Amino acid replacements in a minibinder against a DUF3426 domain-containing protein

The target was a DUF3426 domain-containing protein from Bacteroidota.

Target sequence: MRSVIFGLVLCLCTLGFTQDKSYVSYFTTLNYGDTFTQGELQVVFVKLVNDSRCPKSVSCIRAGEAIIEVDIYIRGEFVETRELVFPAEGTLSEKNNLMFNNDDIRLVGIALNPYPEAPGQLSESDYSLEIKIN

Starting binder sequence: DELIMMIEMLRRPLRRARKERRFVREFLENNKGPSEENRELMKEHIRKYEILIFLIEILIEIIEEELAQ

Here is the predicted structure of the unmutated complex.
């Protein structure tokens, strides 16, 4: 009996509980004006500051970027407003678009959709923020 | 002694599995942003944690019954 029990405990420990931290990343979309909620954290997509990304239908001298603001709350209490930047070209820096990071959750803004097709096409309410969660 | 040590070895994995299940459940309950594909993936992860928690709880019960003898 004890040998069987010990073997089962070791098996569970080796199969499920000794793995390296292998966290699956989750993804979600946050529309303009909506609130993301997890645990004590709330994040609101509050503003499109500017979207100067070169529309697909034209040629531009500069590739441009989009800038948004999110408001961060903890336990319903406002903490700060953060700007997130989405370059039209180049590599997005997750460090620069980190919205929140603690032992339980890490939030990064990874894309702002949609990408403009034509000048003047989009209004503030058309945008959604793509978030990666760890 | 040996049985007590085995229960102690199971506490951390059990706590972690319960924490992860709660995290994913809260995520799905509070947010509508994930795609249908992502939502199904998260439900699958919850199911895996539920199975794991169930197995650990059963094993702890078996060990506790051995201690009672």
């Amino acid at each position: 009996m004890r040998s069987v029990i010990f073997g089962l405990v070791l098996c569970l420990c080796t199969l499920g509980f000794t793995q390296d931290k292998s966290y699956v990343s989750y993804f979600t979309t946050l529309n303009y004006g909506d609130t993301f909620t997890q645990g004590e954290l709330q994040v609101v997509f509050v503003k499109l500051v500017n979207d100067s990304r070169c529309p697909k239908s034209v040629s531009c001298i500069r590739a441009g970027e989009a800038i948004i603001e999110v408001d961060i709350y903890i336990r319903g209490e406002f903490v700060e407003t953060r700007e997130l930047v989405f370059p039209a070209e180049g590599t997005l820096s997750e460090k620069n678009n980190l919205m929140f990071n603690n032992d339980d959750i890490r939030l990064v803004g990874i894309a702002l959709n949609p990408y403009p097709e034509a000048p003047g096409q989009l209004s503030e309410s058309d945008y959604s923020l793509e978030i990666k969660i760890n | 002694d040996e049985l007590i040590m085995m229960i102690e070895m199971l506490r951390r994995p059990l706590r972690r599995a319960r924490k992860e299940r709660r995290f994913v459940r809260e995520f799905l309950e509070n947010n509508k942003g994930p795609s249908e594909e992502n939502r199904e993936l998260m439900k699958e992860h919850i199911r895996k944690y539920e199975i794991l928690i169930f197995l650990i709880e059963i094993l702890i019960e078996i060990i506790e019954e051995e201690l009672a003898q």

All structures and effects described here came from a structural model and, though plausible, have not been verified by experiment.

The first design, Phe27Gln + Glu66Val, was predicted to bind worse than the starting binder. Binder Phe27, in the first helix, had rested against target Thr28, Phe36, Gln38 and Ile133, while Glu66, in the second helix, only grazed target Met1. The variant could not be placed reliably on the target. A polar amide may have suited the partly hydrophobic strand surface poorly, although the two replacements could not be judged separately. The starting binder remained the working design.

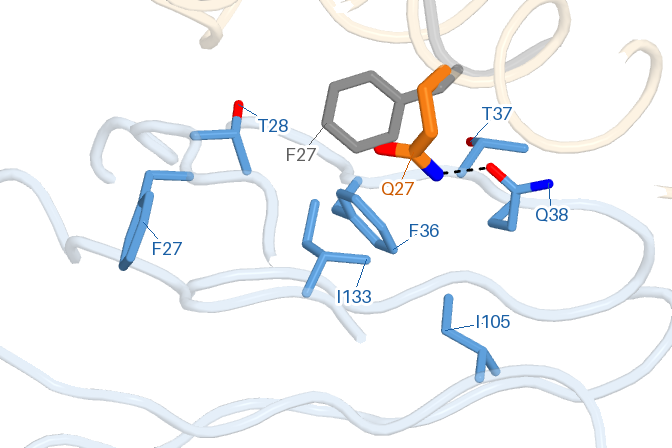
Phe27Gln near target Thr28, Phe36, Gln38 and Ile133, with the old side chain in gray, the new one in orange and target residues in blue. Here and below, any dashes link polar atoms that lie close in one sampled model; a bond that most other predictions lack is treated as absent in the text.

Lys19Ile + Val24Ala was expected to reduce affinity. Both positions lay in the binder's first helix, where Lys19 had formed a salt bridge with target Asp104 and Val24 had leaned against target Tyr26. Again the binding arrangement was uncertain. Isoleucine cannot pair with a carboxylate and alanine offers an aromatic ring less surface than valine, so either change could have been responsible. Neither was kept.

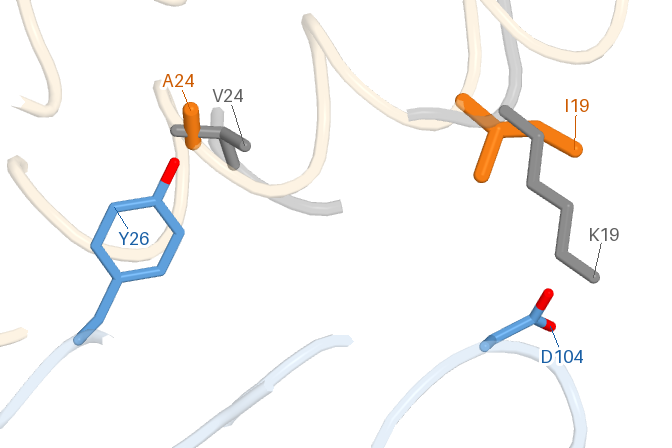
Val24Ala and Lys19Ile with target Tyr26 and Asp104.

With Asn38Gln + Lys48Met, both in the second helix, the binder was predicted to bind much better. Binder Asn38 had scarcely reached target Phe27. Glutamine, longer by one methylene group, lay against target Tyr26 and Phe27 and formed a hydrogen bond to the Phe27 backbone. Position 48 made no lasting contact as either lysine or methionine, which suggested, without proving, that the glutamine supplied the gain. Elsewhere, binder Glu66 took over from Glu2 in a salt bridge with target Arg2. This became the working design.

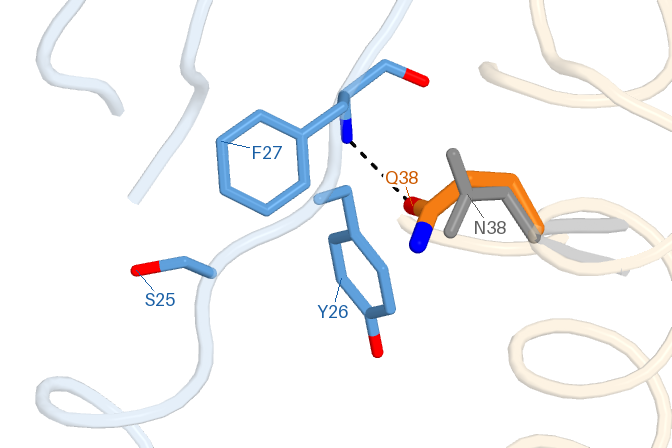
Asn38Gln beside target Ser25, Tyr26 and Phe27.

Lys19Asn + Phe27Ser was predicted to bind much worse than the working design. Binder Asn19, short and uncharged, lost the salt bridge to target Asp104. Binder Ser27 made a hydrogen bond to target Gln38 but gave up the ring's contacts with target Thr28, Phe36 and Ile133, and the Glu66 salt bridge also disappeared. A small polar group was probably a poor exchange for buried nonpolar surface, though the lost charge may have mattered too. The pair was discarded.

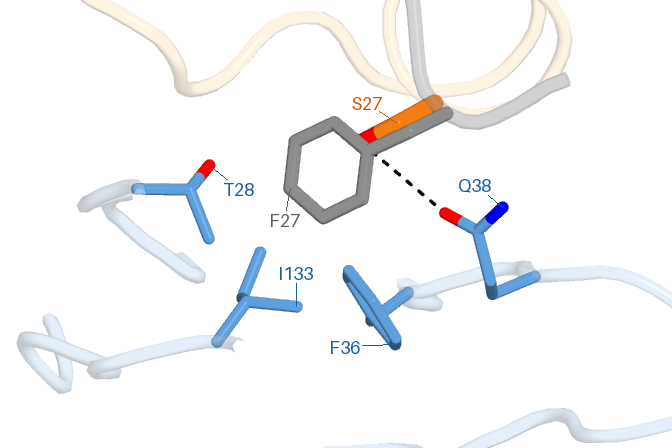
Phe27Ser with target Thr28, Phe36, Gln38 and Ile133.

The single replacement Leu52Phe left predicted affinity essentially unchanged. Leu52, in the binder's second helix, had only brushed target Leu12, whereas the larger ring lay against target Leu12 and Leu15. Binder Pro13 also met target Cys13, while the Glu66 salt bridge was lost. Extra hydrophobic contact thus brought no net advantage, and leucine was retained.

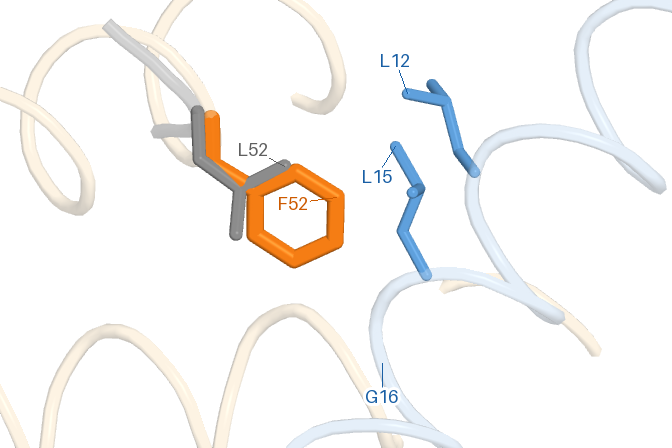
Leu52Phe near target Leu12, Leu15 and Gly16.

Met9Phe + Arg16Ala was expected to bind about as well as the working design. In the first helix, flexible Met9 had fitted against target Val9 and Cys13, but the rigid phenylalanine only skimmed Val9. Binder Ala16 lost the arginine's faint contacts with target Thr18 and Lys21. These contacts appeared to contribute little, and the replacements were not carried forward.

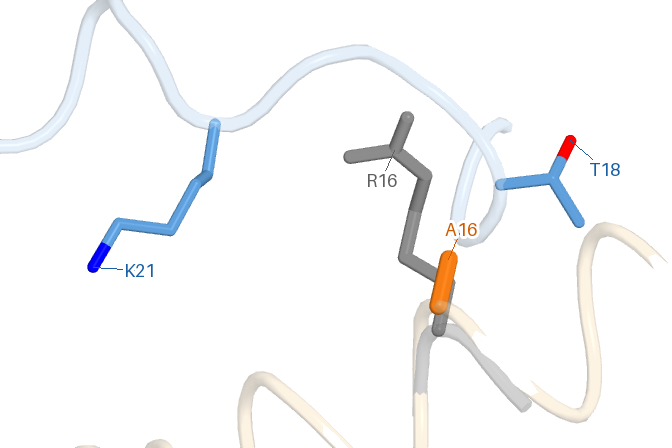
Arg16Ala with target Thr18 and Lys21.

A large reduction in affinity was expected from Leu3Tyr + Gln38Asn. Near the binder's N-terminus, Tyr3 lay against target Arg2 just as leucine had, and the salt bridge to Arg2 passed back from binder Glu66 to Glu2. The return to asparagine at binder position 38 removed the contact with target Tyr26 and the hydrogen bond to the target Phe27 backbone. The shorter reach of the amide was the likelier cause, and the working design stood.

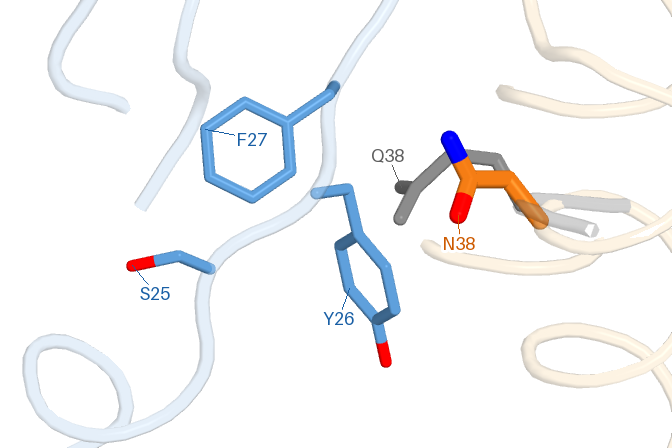
Gln38Asn beside target Ser25, Tyr26 and Phe27.

Arg16Glu + Glu20Tyr, both in the first helix, made no appreciable difference to predicted binding. Binder Glu16 lost the arginine's glancing contacts with target Thr18 and Lys21. Tyr20 just reached target Asp20, where glutamate had had no steady partner, and binder Phe23 slipped off target Ile133. Tolerance of both a charge reversal and a bulky ring suggested that these positions were peripheral. Neither replacement was adopted.

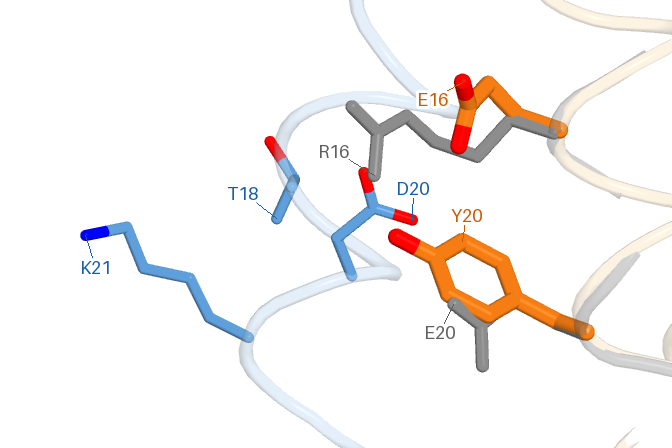
Arg16Glu and Glu20Tyr near target Thr18, Asp20 and Lys21.

The design Gly33Arg + Gln38Lys was predicted to bind much worse. Gly33, in the loop between the binder's helices, had formed a backbone-to-backbone hydrogen bond with target Thr29, close to where binder Gln38 met target Tyr26 and Phe27. No dependable complex emerged, so the new contacts were unknown. Glycine permits backbone angles that arginine resists, and lysine trades a neutral amide for a charge; either might have disturbed this region. Both were dropped.

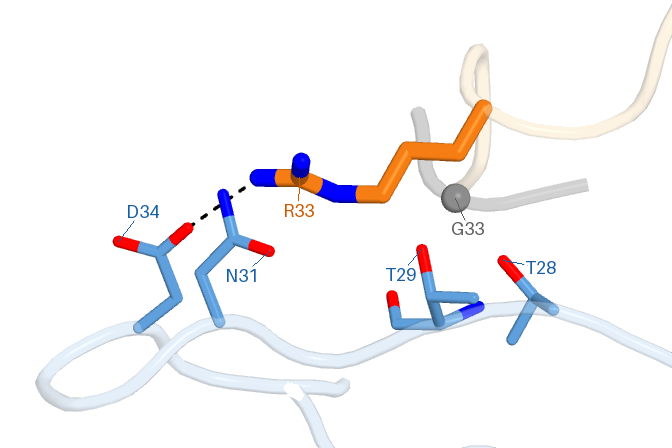
Gly33Arg near target Thr28, Thr29, Asn31 and Asp34.

Phe27Ile + Met42Leu was expected to enhance affinity. Binder Ile27 gave up the ring's contacts with target Thr28 and Phe36, but kept the contact with Ile133 and the backbone hydrogen bond to target Gln38, and also met Tyr26. Leu42, in the second helix, touched target Tyr26 as methionine had. Binder Phe23 gained contacts with target Tyr26 and Asn134, perhaps because a smaller neighbor let it settle differently. There were losses too: binder Gly33 gave up its hydrogen bond, and binder Gln38 shifted toward target Thr28, leaving Tyr26 and the Phe27 backbone. The pair entered the working design.

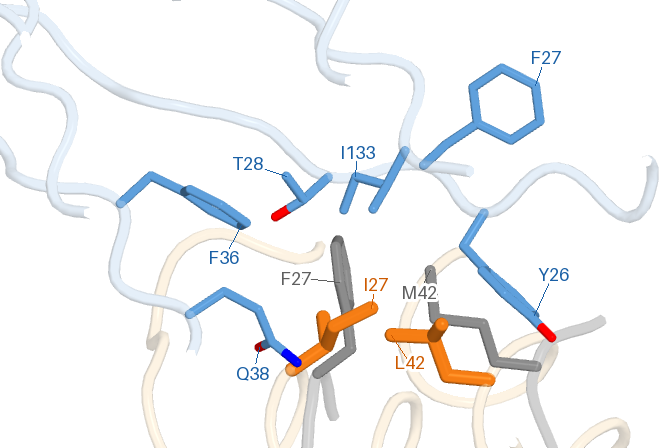
Phe27Ile and Met42Leu with target Tyr26, Phe27, Thr28, Phe36, Gln38 and Ile133.

Predicted binding stayed about level with Glu20Asp + Ile27Val, each of which shortened a binder side chain by one carbon. Asp20 lost the hydrogen bond that glutamate had by then formed with target Tyr26. Val27 kept the backbone hydrogen bond to target Gln38 but no longer reached Tyr26 or Ile133. New hydrogen bonds, from binder Glu26 to target Gln38 and from binder Gly33 to target Thr29, may have compensated. The working design was left as it was.

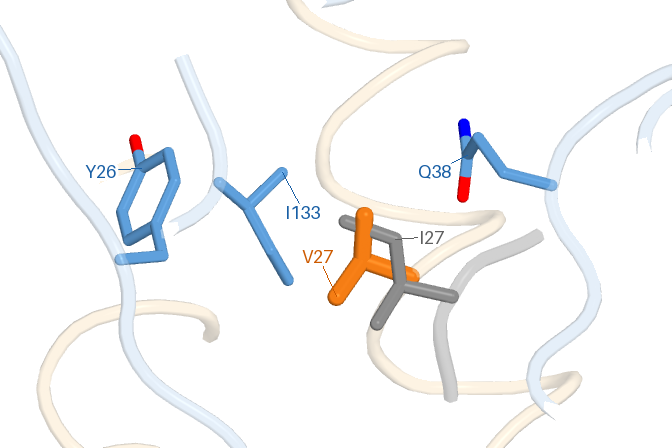
Ile27Val with target Tyr26, Gln38 and Ile133.

Arg16Ala + Gln38Val was expected to reduce affinity sharply. Binder position 16 touched target Phe17 as either arginine or alanine. Binder Gln38 had lain against target Phe27 and Thr28 and formed a hydrogen bond to Thr29, whereas the short, nonpolar valine hardly reached Phe27. Since Arg16Ala had been tolerated in an earlier pair, the valine was probably to blame. The design was set aside.

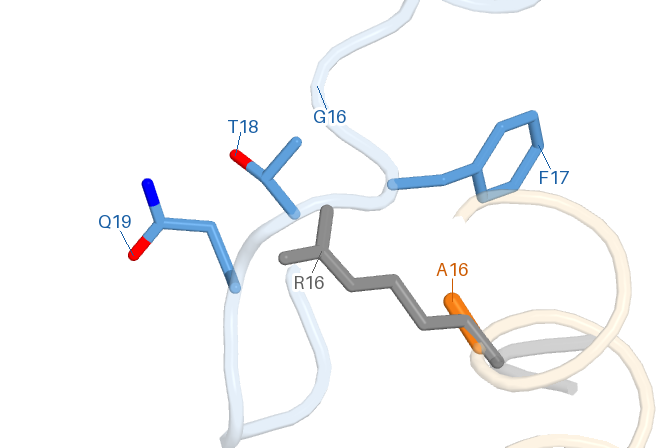
Arg16Ala near target Gly16, Phe17, Thr18 and Gln19.

Glu20Thr + Leu52His was predicted to bind worse. Binder Thr20 lost the hydrogen bond to target Tyr26, while His52 touched target Leu12, Phe17 and Thr18, a broader contact than leucine had made. Binder Gln38 also lost its hydrogen bond to target Thr29. Aspartate at position 20 and phenylalanine at 52 had both been tolerated, so a polar imidazole among largely nonpolar neighbors was one possible cause, but the contacts did not settle it. Neither change was retained.

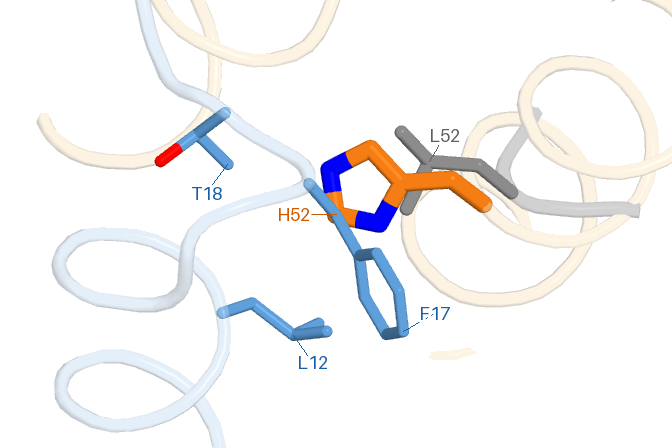
Leu52His with target Leu12, Phe17 and Thr18.

For Glu26Ile + Leu42Glu, the predicted loss of affinity was large. Glu26, in the binder's first helix, had only skirted target Gln38 and Gly39, while Leu42 had rested against target Tyr26. The variant's position on the target could not be trusted. Burying a carboxylate against an aromatic ring would be costly, which made Glu42 the stronger suspect, though it was not examined alone. The working design was unchanged.

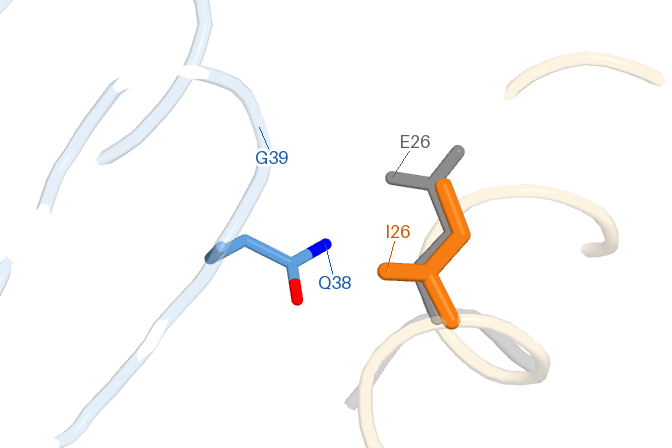
Glu26Ile near target Gln38 and Gly39, with the variant laid onto the earlier design's pose.

Leu42Met on its own was predicted to bind better. Both side chains contacted target Tyr26, so the difference seemed to lie in their surroundings. With methionine, binder Gln38 regained target Tyr26 and its hydrogen bond to the Phe27 backbone, and binder Gly33 again bonded to target Thr29, although binder Phe23 and Ile27 withdrew from Tyr26. The unbranched, flexible chain may have let the loop and second helix sit more comfortably. Because this reversed Met42Leu, it also pointed to Phe27Ile as the source of that pair's gain. Methionine was restored to the working design.

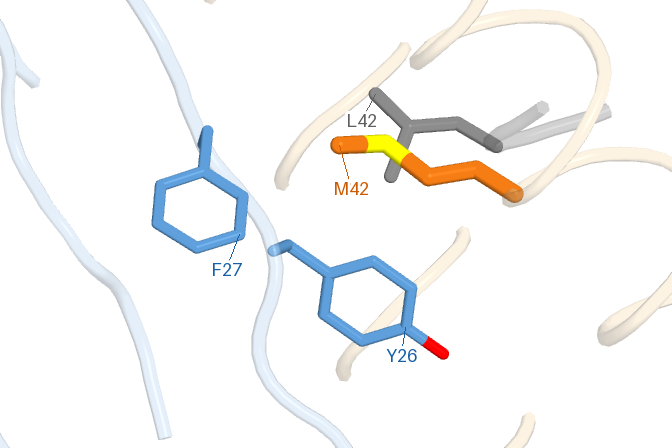
Leu42Met beside target Tyr26 and Phe27.

Met6Leu + Phe23His, both in the first helix, was expected to reduce affinity greatly. Binder Leu6 kept the contacts with target Phe6 and Val9 but lost Ile5, and nearby Leu3 parted from target Arg2. Binder Phe23 had nestled among target Gln38, Ile105, Ile133 and Asn134. Histidine kept Ile105 and added a hydrogen bond to target Gln38, but lost Ile133 and Asn134. The new bond apparently did not repay the lost nonpolar contact, although the share of each replacement was unknown. Both were rejected.

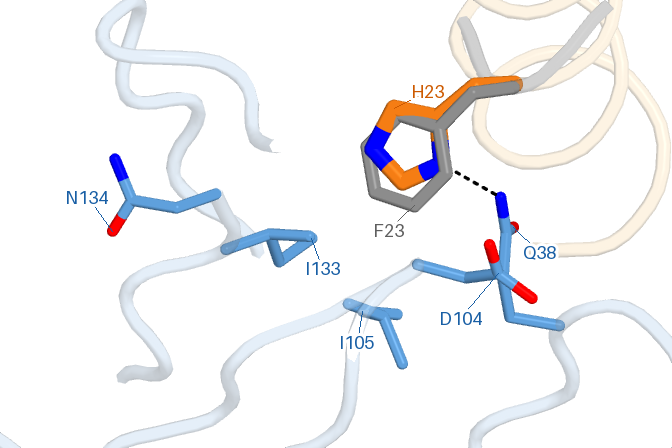
Phe23His among target Gln38, Asp104, Ile105, Ile133 and Asn134.

Gln38Ser alone was predicted to bind worse. Binder Ser38 only grazed target Phe27, losing the contact with Tyr26 and the hydrogen bond to the Phe27 backbone. Binder Leu41 also left target Tyr26, and Glu2 lost its salt bridge with target Arg2. This replacement isolated the value of the glutamine and suggested that polarity was insufficient without reach. Glutamine was kept.

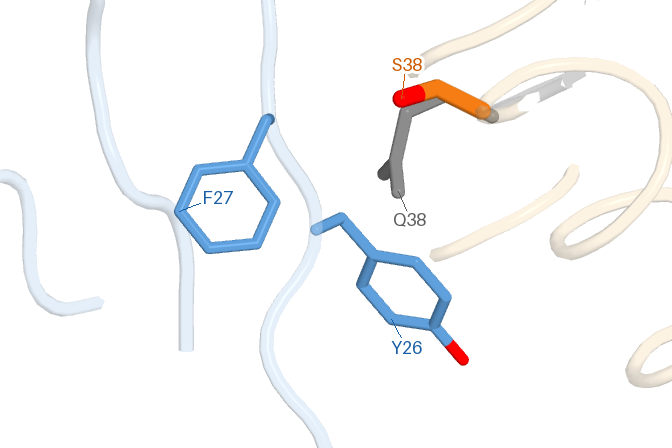
Gln38Ser beside target Tyr26 and Phe27.

The best design overall carried Phe27Ile + Asn38Gln + Lys48Met. It was predicted to bind much better than the starting binder, and its interface was modelled with confidence.

Final binder sequence: DELIMMIEMLRRPLRRARKERRFVREILENNKGPSEEQRELMKEHIRMYEILIFLIEILIEIIEEELAQ

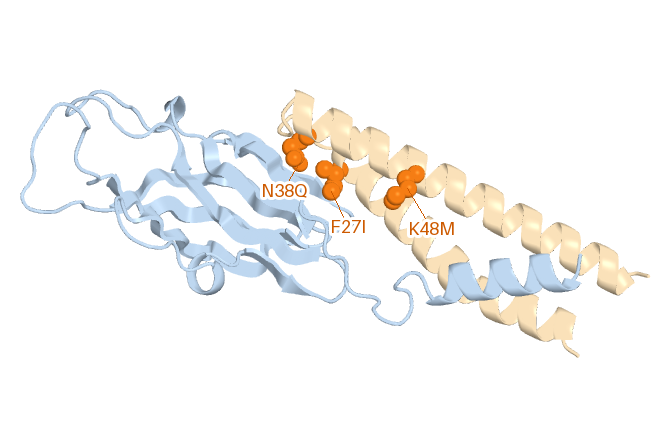
The final complex, with the target in pale blue, the binder in pale orange and the side chains that differ from the start as orange spheres.

The predictions favored a binder that fitted closely against the target's strands. The clearest preference was for glutamine at binder position 38, long enough to lie against target Tyr26 and Phe27 and bond to the backbone there. Designs with asparagine, serine, valine or lysine in its place were all predicted to bind worse. Position 27 favored a compact nonpolar side chain near target Ile133, with isoleucine preferred to phenylalanine and valine apparently tolerated. Against target Tyr26, position 42 favored methionine over leucine.

On the less direct evidence of paired replacements, the predictions also favored keeping binder Phe23 against target Ile105 and Ile133, Lys19 opposite target Asp104, Val24 against target Tyr26, Gly33 in the loop, and Met6 against the target's N-terminal helix. Binder positions 9, 16 and 20 appeared more permissive, and a larger hydrophobic group at 52 added nothing. The changes to avoid were shortening the side chain at 38 and placing polar or charged groups at 23, 27 or 42, where even a new hydrogen bond did not appear to make up for lost nonpolar contact.